Designing a nanobody against a DUF3805 domain-containing protein

Target sequence: MNNYISRGGWFSFTLANGWTEYDDADDSTYAFWNEAEESWTGNFRITAFQWPNVTDPIVDKASEYITTEVLENTDAQKIILGEYDCAHYKKEFEQEGDHQVIYYWMTGKQNDIFICTFSIDKKQEAMPINARELTSVQNMIASIKII

Starting nanobody: QVQLQESGGGLVQAGGSLTLSCAVSGLYFLLKVMGWFRQAPGKEREFVAAIRLSDGSTYYTDSVKGRFTISRDNAKNTVFLQMNSLKPEDTAVYYCAARRVFIEGALRSAEVIDYWGQGTQVTVSS

Folding the sequences together gives this model.
């Protein structure tokens, strides 16, 4: 487990062993995959935002965002990962022979928002490897710290 | 947390042109991809075009390549669809669509769209 410091230096998390970063061509997105496995087991992405132009200092923007996510996504559940409340749900798509499941965790604290996703091949959803990968992903999300 | 408002639809003769606009209100900074889908009567909603907001990369369904151009103005939180050489087959309700994440295999999928506009009618007469 390695301490990963964001490119802008404003947050960190514990990167799980065997996971490696790749370039997702977006400065606000941090993308990872488990290179220690023989085949692709999915892509983990953290997209990190700091809320611009805060005009009401008593309003917790992250809490408002998470609450709205749960209201707008009827299948969403509110879960807790470490000290983070998360709106958590999944979606599926099938496109040109590609069938994927996307897990979402929408989370944050105060003015800092993290949109986290883990996308996998649908065939992996029921396999034991997926339970292990989901544990690793959720541990990484739980370890997010604002510096 | 995002609202999308289309404009620019209408009636046009075959061979003509229209420009659709999609204005975003709310949390534009959360969006990674915007695009257009269309739905003809009795058909399912189909992908037309998308643009990745970070780098401006564009994607089109085959039937519109060379005729339609998607573009963006990030300063105005607006995406455009320039439609040229219109055919009667282009008649549909056109929907603006937006996503908060870029996932390469999902670009054409309606299932993973986070926000939809209400749609604007485009009718191409022969």

The site is a face of target strands, including F49, K91, F93, I115 and T117. It is bordered by helical residues Y65 and E69 and by loops bearing D24, D26 and W51. The binder starts with CDR1 near F49, CDR2 beside the D24 loop and CDR3 across the strands.

Every structure and outcome here is computed, not measured. Residues are numbered sequentially along each chain, not by an antibody scheme. All substitutions are in the binder, and each trial is compared with the incumbent, the best design so far.

Trial 1. What does G105R in CDR3 do? Result: It is predicted to strengthen binding. Glycine only grazes target F93, Q95 and D98, whereas arginine rests against D98 and forms a salt bridge with it. Reaching this carboxylate plausibly helps, as may new contacts from binder Q1 to the target Y65 backbone and from binder V112 to target K91. G105R is carried forward.

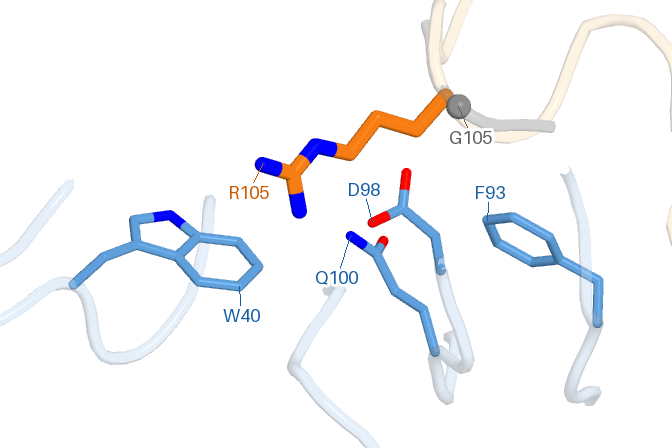
G105R near target F93, D98 and Q100, with the old side chain gray, the new one orange and target residues blue. Here and below, any dashes link polar atoms that lie close in one sampled model; the description keeps to bonds found in a majority of the models.

Trial 2. How do K32Q in CDR1 and S109A in CDR3 fare? Result: The pair is computed to be favorable. Glutamine keeps the hydrogen bond to target S28 and the contact with F49, adds T47, and gives up lysine's salt bridge to D26. Binder R52 now pairs with that aspartate, and binder V101 gains target I115. Alanine, like serine, lies against target F93. Neither substitution can be credited alone, and both enter the incumbent.

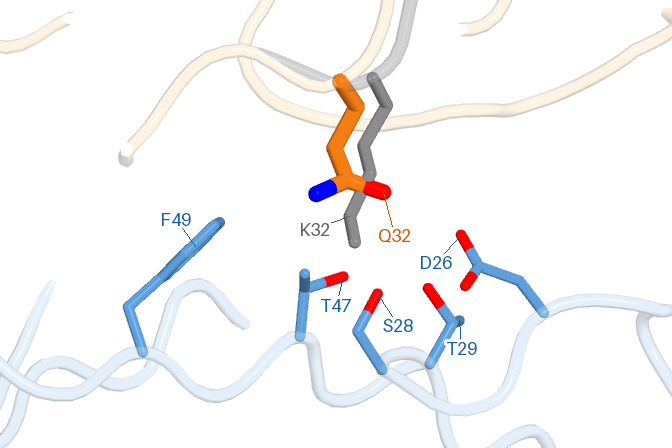
K32Q with target D26, S28, T47 and F49.

Trial 3. What follows from L30Y in CDR1 with R52V in CDR2? Result: Predicted binding is much weaker, and both are dropped. The variant has no reliable placement on the target. In the incumbent, L30 nestles against target F49, Y65 and I113, while R52 pairs with target D26. Tyrosine may crowd the hydrophobic patch and valine cannot form a salt bridge, so either could be responsible.

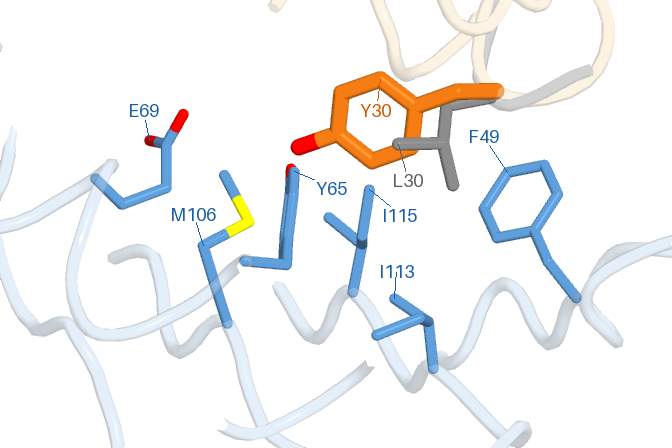
L30Y, laid onto the earlier design's pose, near target F49, Y65 and I113.

Trial 4. What is the effect of V112W in CDR3? Result: It is computed to be strongly unfavorable, so valine stays. V112 sits against target K91 and F93, but with tryptophan no dependable complex emerges. The large indole ring probably does not fit where the compact valine does.

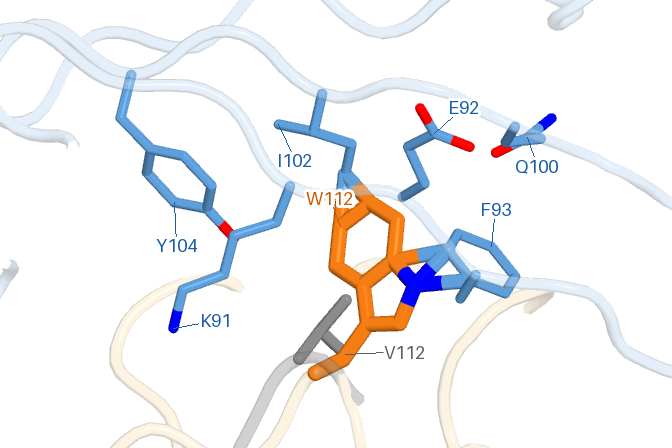
V112W beside target K91, F93 and Y104.

Trial 5. How do R105N and I113V, both in CDR3, compare with the incumbent? Result: Predicted binding is essentially unchanged, and neither is kept. Asparagine trades the salt bridge to target D98 for a hydrogen bond to target Q100, and binder R100 gains target M106. Binder position 113 bonds to target K91 through its backbone, which valine does as well as isoleucine. The D98 pairing therefore appears replaceable.

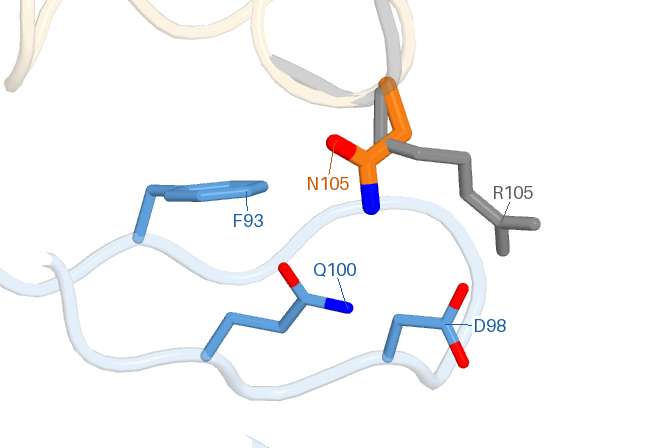
R105N with target F93, D98 and Q100.

Trial 6. What happens with R99N and E104P in CDR3? Result: Together they are predicted to strengthen binding, and both are carried forward. Position 99 has no lasting target contact before or after, and proline merely brushes target R45. Binder I103 gains target T117, but binder Q1 loses its hydrogen bonds to target Y65 and E69, and binder L27 leaves target W51. These contacts do not explain the gain. Proline may steady the loop, although its effect is not isolated.

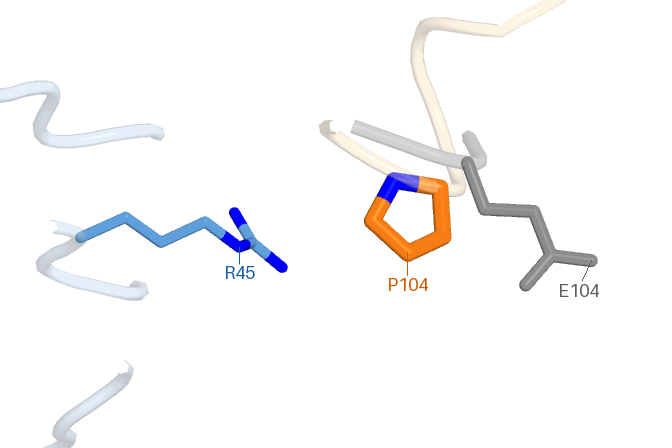
E104P next to target R45.

Trial 7. What comes of S54G in CDR2 and R105W in CDR3? Result: The combination is computed to be unfavorable and is set aside. Glycine removes serine's hydrogen bond to target D26. Tryptophan loses the D98 salt bridge, instead touching target N43 and S119 and hydrogen bonding to Q100. Binder R52 lets go of the target D24 backbone and binder I103 leaves target R45, while binder Q1, L27 and F102 gain contacts. Since trial 5 tolerates losing the D98 pairing, a looser CDR2 or tryptophan's bulk seems the likelier cause.

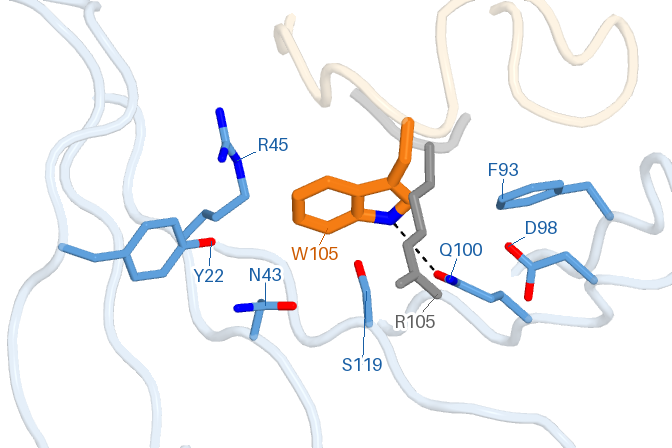
R105W among target N43, D98, Q100 and S119.

Trial 8. What do V101A and D114P do in CDR3? Result: They are predicted to weaken binding sharply, and the incumbent stands. No trustworthy pose is found. V101 normally covers target I115 and T117, and D114 forms a salt bridge with target K91. Alanine offers less hydrophobic surface, while proline removes the charge and constrains the backbone. Their shares of the loss cannot be separated.

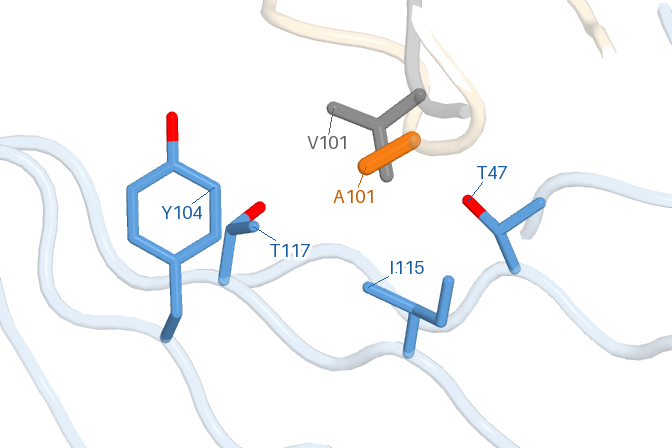
V101A, laid onto the earlier design's pose, near target T47, I115 and T117.

Trial 9. How does the design respond to F29Y in CDR1 and R52P in CDR2? Result: This pair is computed to be highly unfavorable and is discarded. F29 lies against target F49, Q50, W51 and P52, of which tyrosine keeps only P52. Proline loses arginine's salt bridges to target D24 and D26 and its hydrogen bond to the D24 backbone. Binder L27 also leaves target Y65. Both loops lose their grip, so either substitution may contribute.

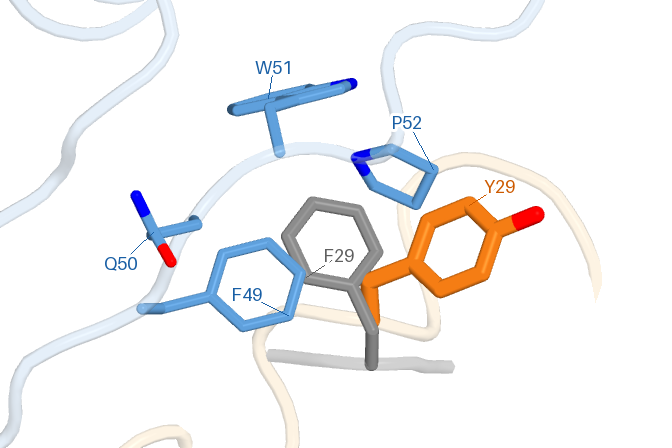
F29Y with target F49, Q50, W51 and P52.

Trial 10. What does D114L in CDR3 do alone? Result: A large loss of binding is predicted, so aspartate stays. Leucine is similar in size but cannot pair with target K91, and the variant finds no convincing position on the target. This isolated substitution suggests that the carboxylate matters, and that its removal could suffice to explain trial 8.

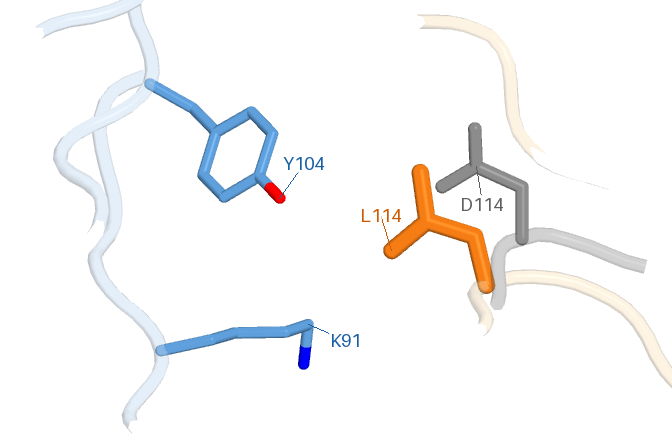
D114L near target K91 and Y104.

Trial 11. What about Q32K in CDR1 with A110V in CDR3? Result: The pair is computed to be neutral and is not adopted. The restored lysine, like glutamine, hydrogen bonds to target S28 and touches T47 and F49, without regaining its salt bridge to D26. Neither residue at 110 holds a target contact, and binder L27 loses target Y65. Position 32 seems to accept either long polar side chain, which cautions against crediting glutamine for trial 2.

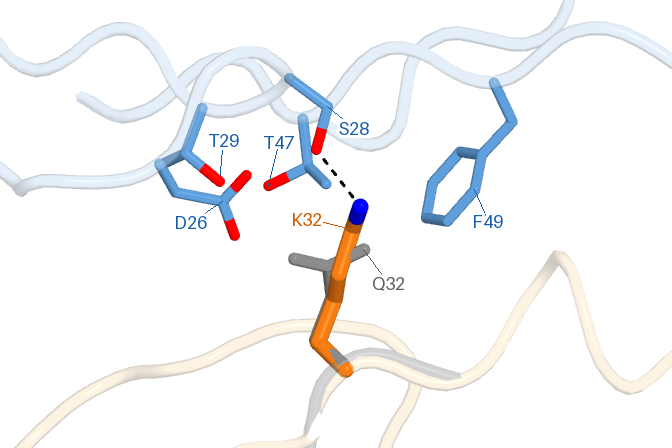
Q32K with target D26, S28, T47 and F49.

Trial 12. How do D55R in CDR2 and R108A in CDR3 fare? Result: They leave predicted binding about level, and the incumbent is retained. Aspartate only skims target A25, while arginine hydrogen bonds to its backbone but forms no salt bridge with the nearby aspartates. Position 108 grazes target Q95 with either side chain. Both positions appear peripheral.

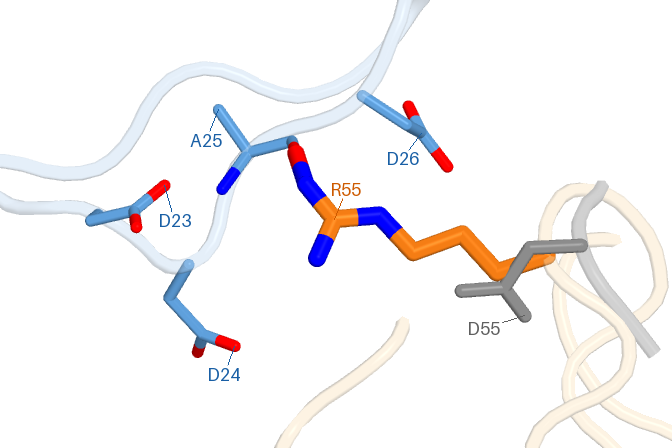
D55R beside target D23, D24, A25 and D26.

Trial 13. What follows from R100Y and A106M in CDR3? Result: Binding is predicted to weaken greatly, and neither is kept. The variant cannot be placed with confidence. In the incumbent, R100 hydrogen bonds to target Y65, pairs with E69 and leans on I115, while A106 sits against target F93. Tyrosine cannot supply the positive charge, and methionine may be too long for its space. Either could account for the loss.

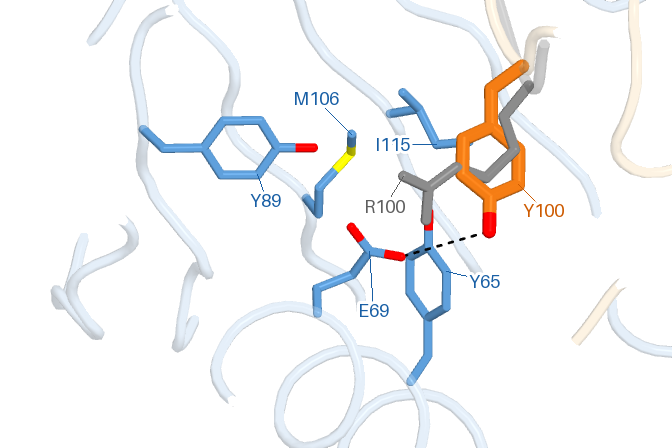
R100Y among target Y65, E69, Y89, M106 and I115.

Trial 14. What is the effect of F29L in CDR1 with D114Y in CDR3? Result: The computed effect is very unfavorable, and both are rejected. Leucine keeps target F49 but loses Q50, W51 and P52. Tyrosine exchanges the salt bridge to target K91 for a hydrogen bond to E69. Binder L27 shifts from target Y65 to W51, and binder Q32 leaves target F49. Losing D114 may be enough, as in trial 10, so leucine's own cost is uncertain.

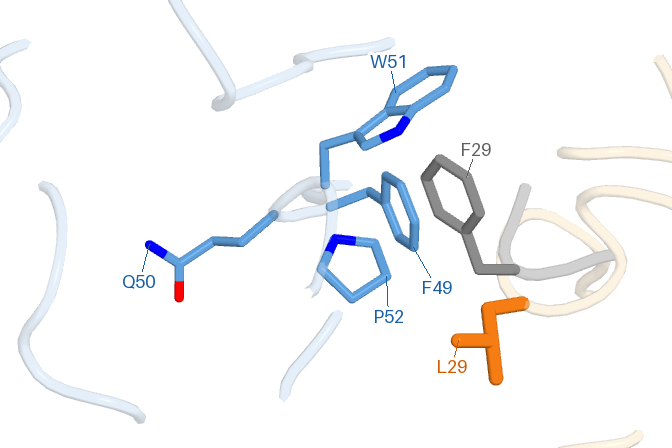
F29L with target F49, Q50, W51 and P52.

Trial 15. What happens with L31Y in CDR1 and R52T in CDR2? Result: These are predicted to weaken binding severely and are not carried forward. No reliable complex is obtained. L31 has no steady target contact to lose, though tyrosine could disturb its loop. Threonine is short and uncharged, so it cannot reproduce arginine's salt bridges to target D24 and D26. Every replacement of R52 fares badly, but always alongside another substitution.

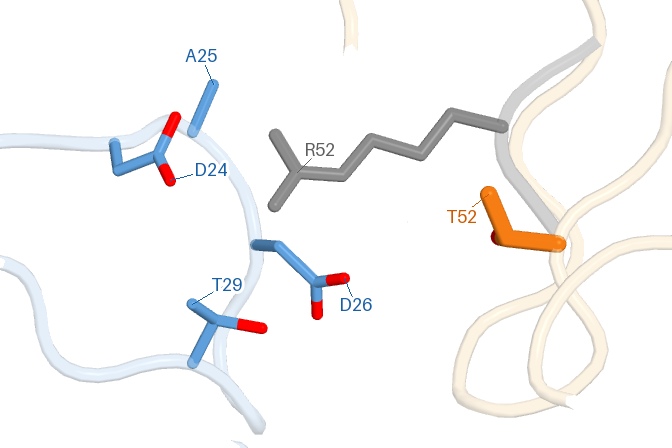
R52T near target D24, A25, D26 and T29.

The best design comes from trial 6 and carries K32Q, R99N, E104P, G105R and S109A. It has a confidently modelled interface and is predicted to bind much more strongly than the start.

Final nanobody: QVQLQESGGGLVQAGGSLTLSCAVSGLYFLLQVMGWFRQAPGKEREFVAAIRLSDGSTYYTDSVKGRFTISRDNAKNTVFLQMNSLKPEDTAVYYCAANRVFIPRALRAAEVIDYWGQGTQVTVSS

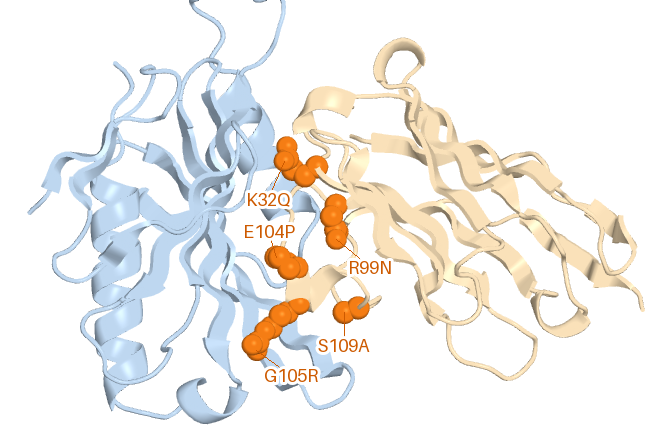
The final complex, with the target pale blue, the binder pale orange and side chains that differ from the start as orange spheres.

What does this target want from a binder? The predictions favor complementary charges around a closely fitted hydrophobic surface. The clearest charge requirement is binder D114 opposite target K91. Binder R52 at target D24 and D26, and binder R100 at target E69 and Y65, also appear important, though the evidence comes from paired substitutions. Binder S54 supplies a hydroxyl to the same acidic loop as R52.

For packing, the predictions favor binder F29 against target F49 through P52, leucine at 30 against F49 and Y65, and V101 and I103 over the strand bearing T117. Near target F93 they favor small side chains: binder A106, A109 and especially V112. Binder N99 and P104 help as a pair, for reasons the contacts leave open.

There is more latitude at binder 32, which takes glutamine or lysine, and at 105, where arginine improves on glycine and asparagine appears comparable. Binder positions 55, 108, 110 and 113 tolerate the changes tried. The predictions argue against removing the charges at binder 52, 100 and 114, and against placing bulky rings where compact side chains already fit.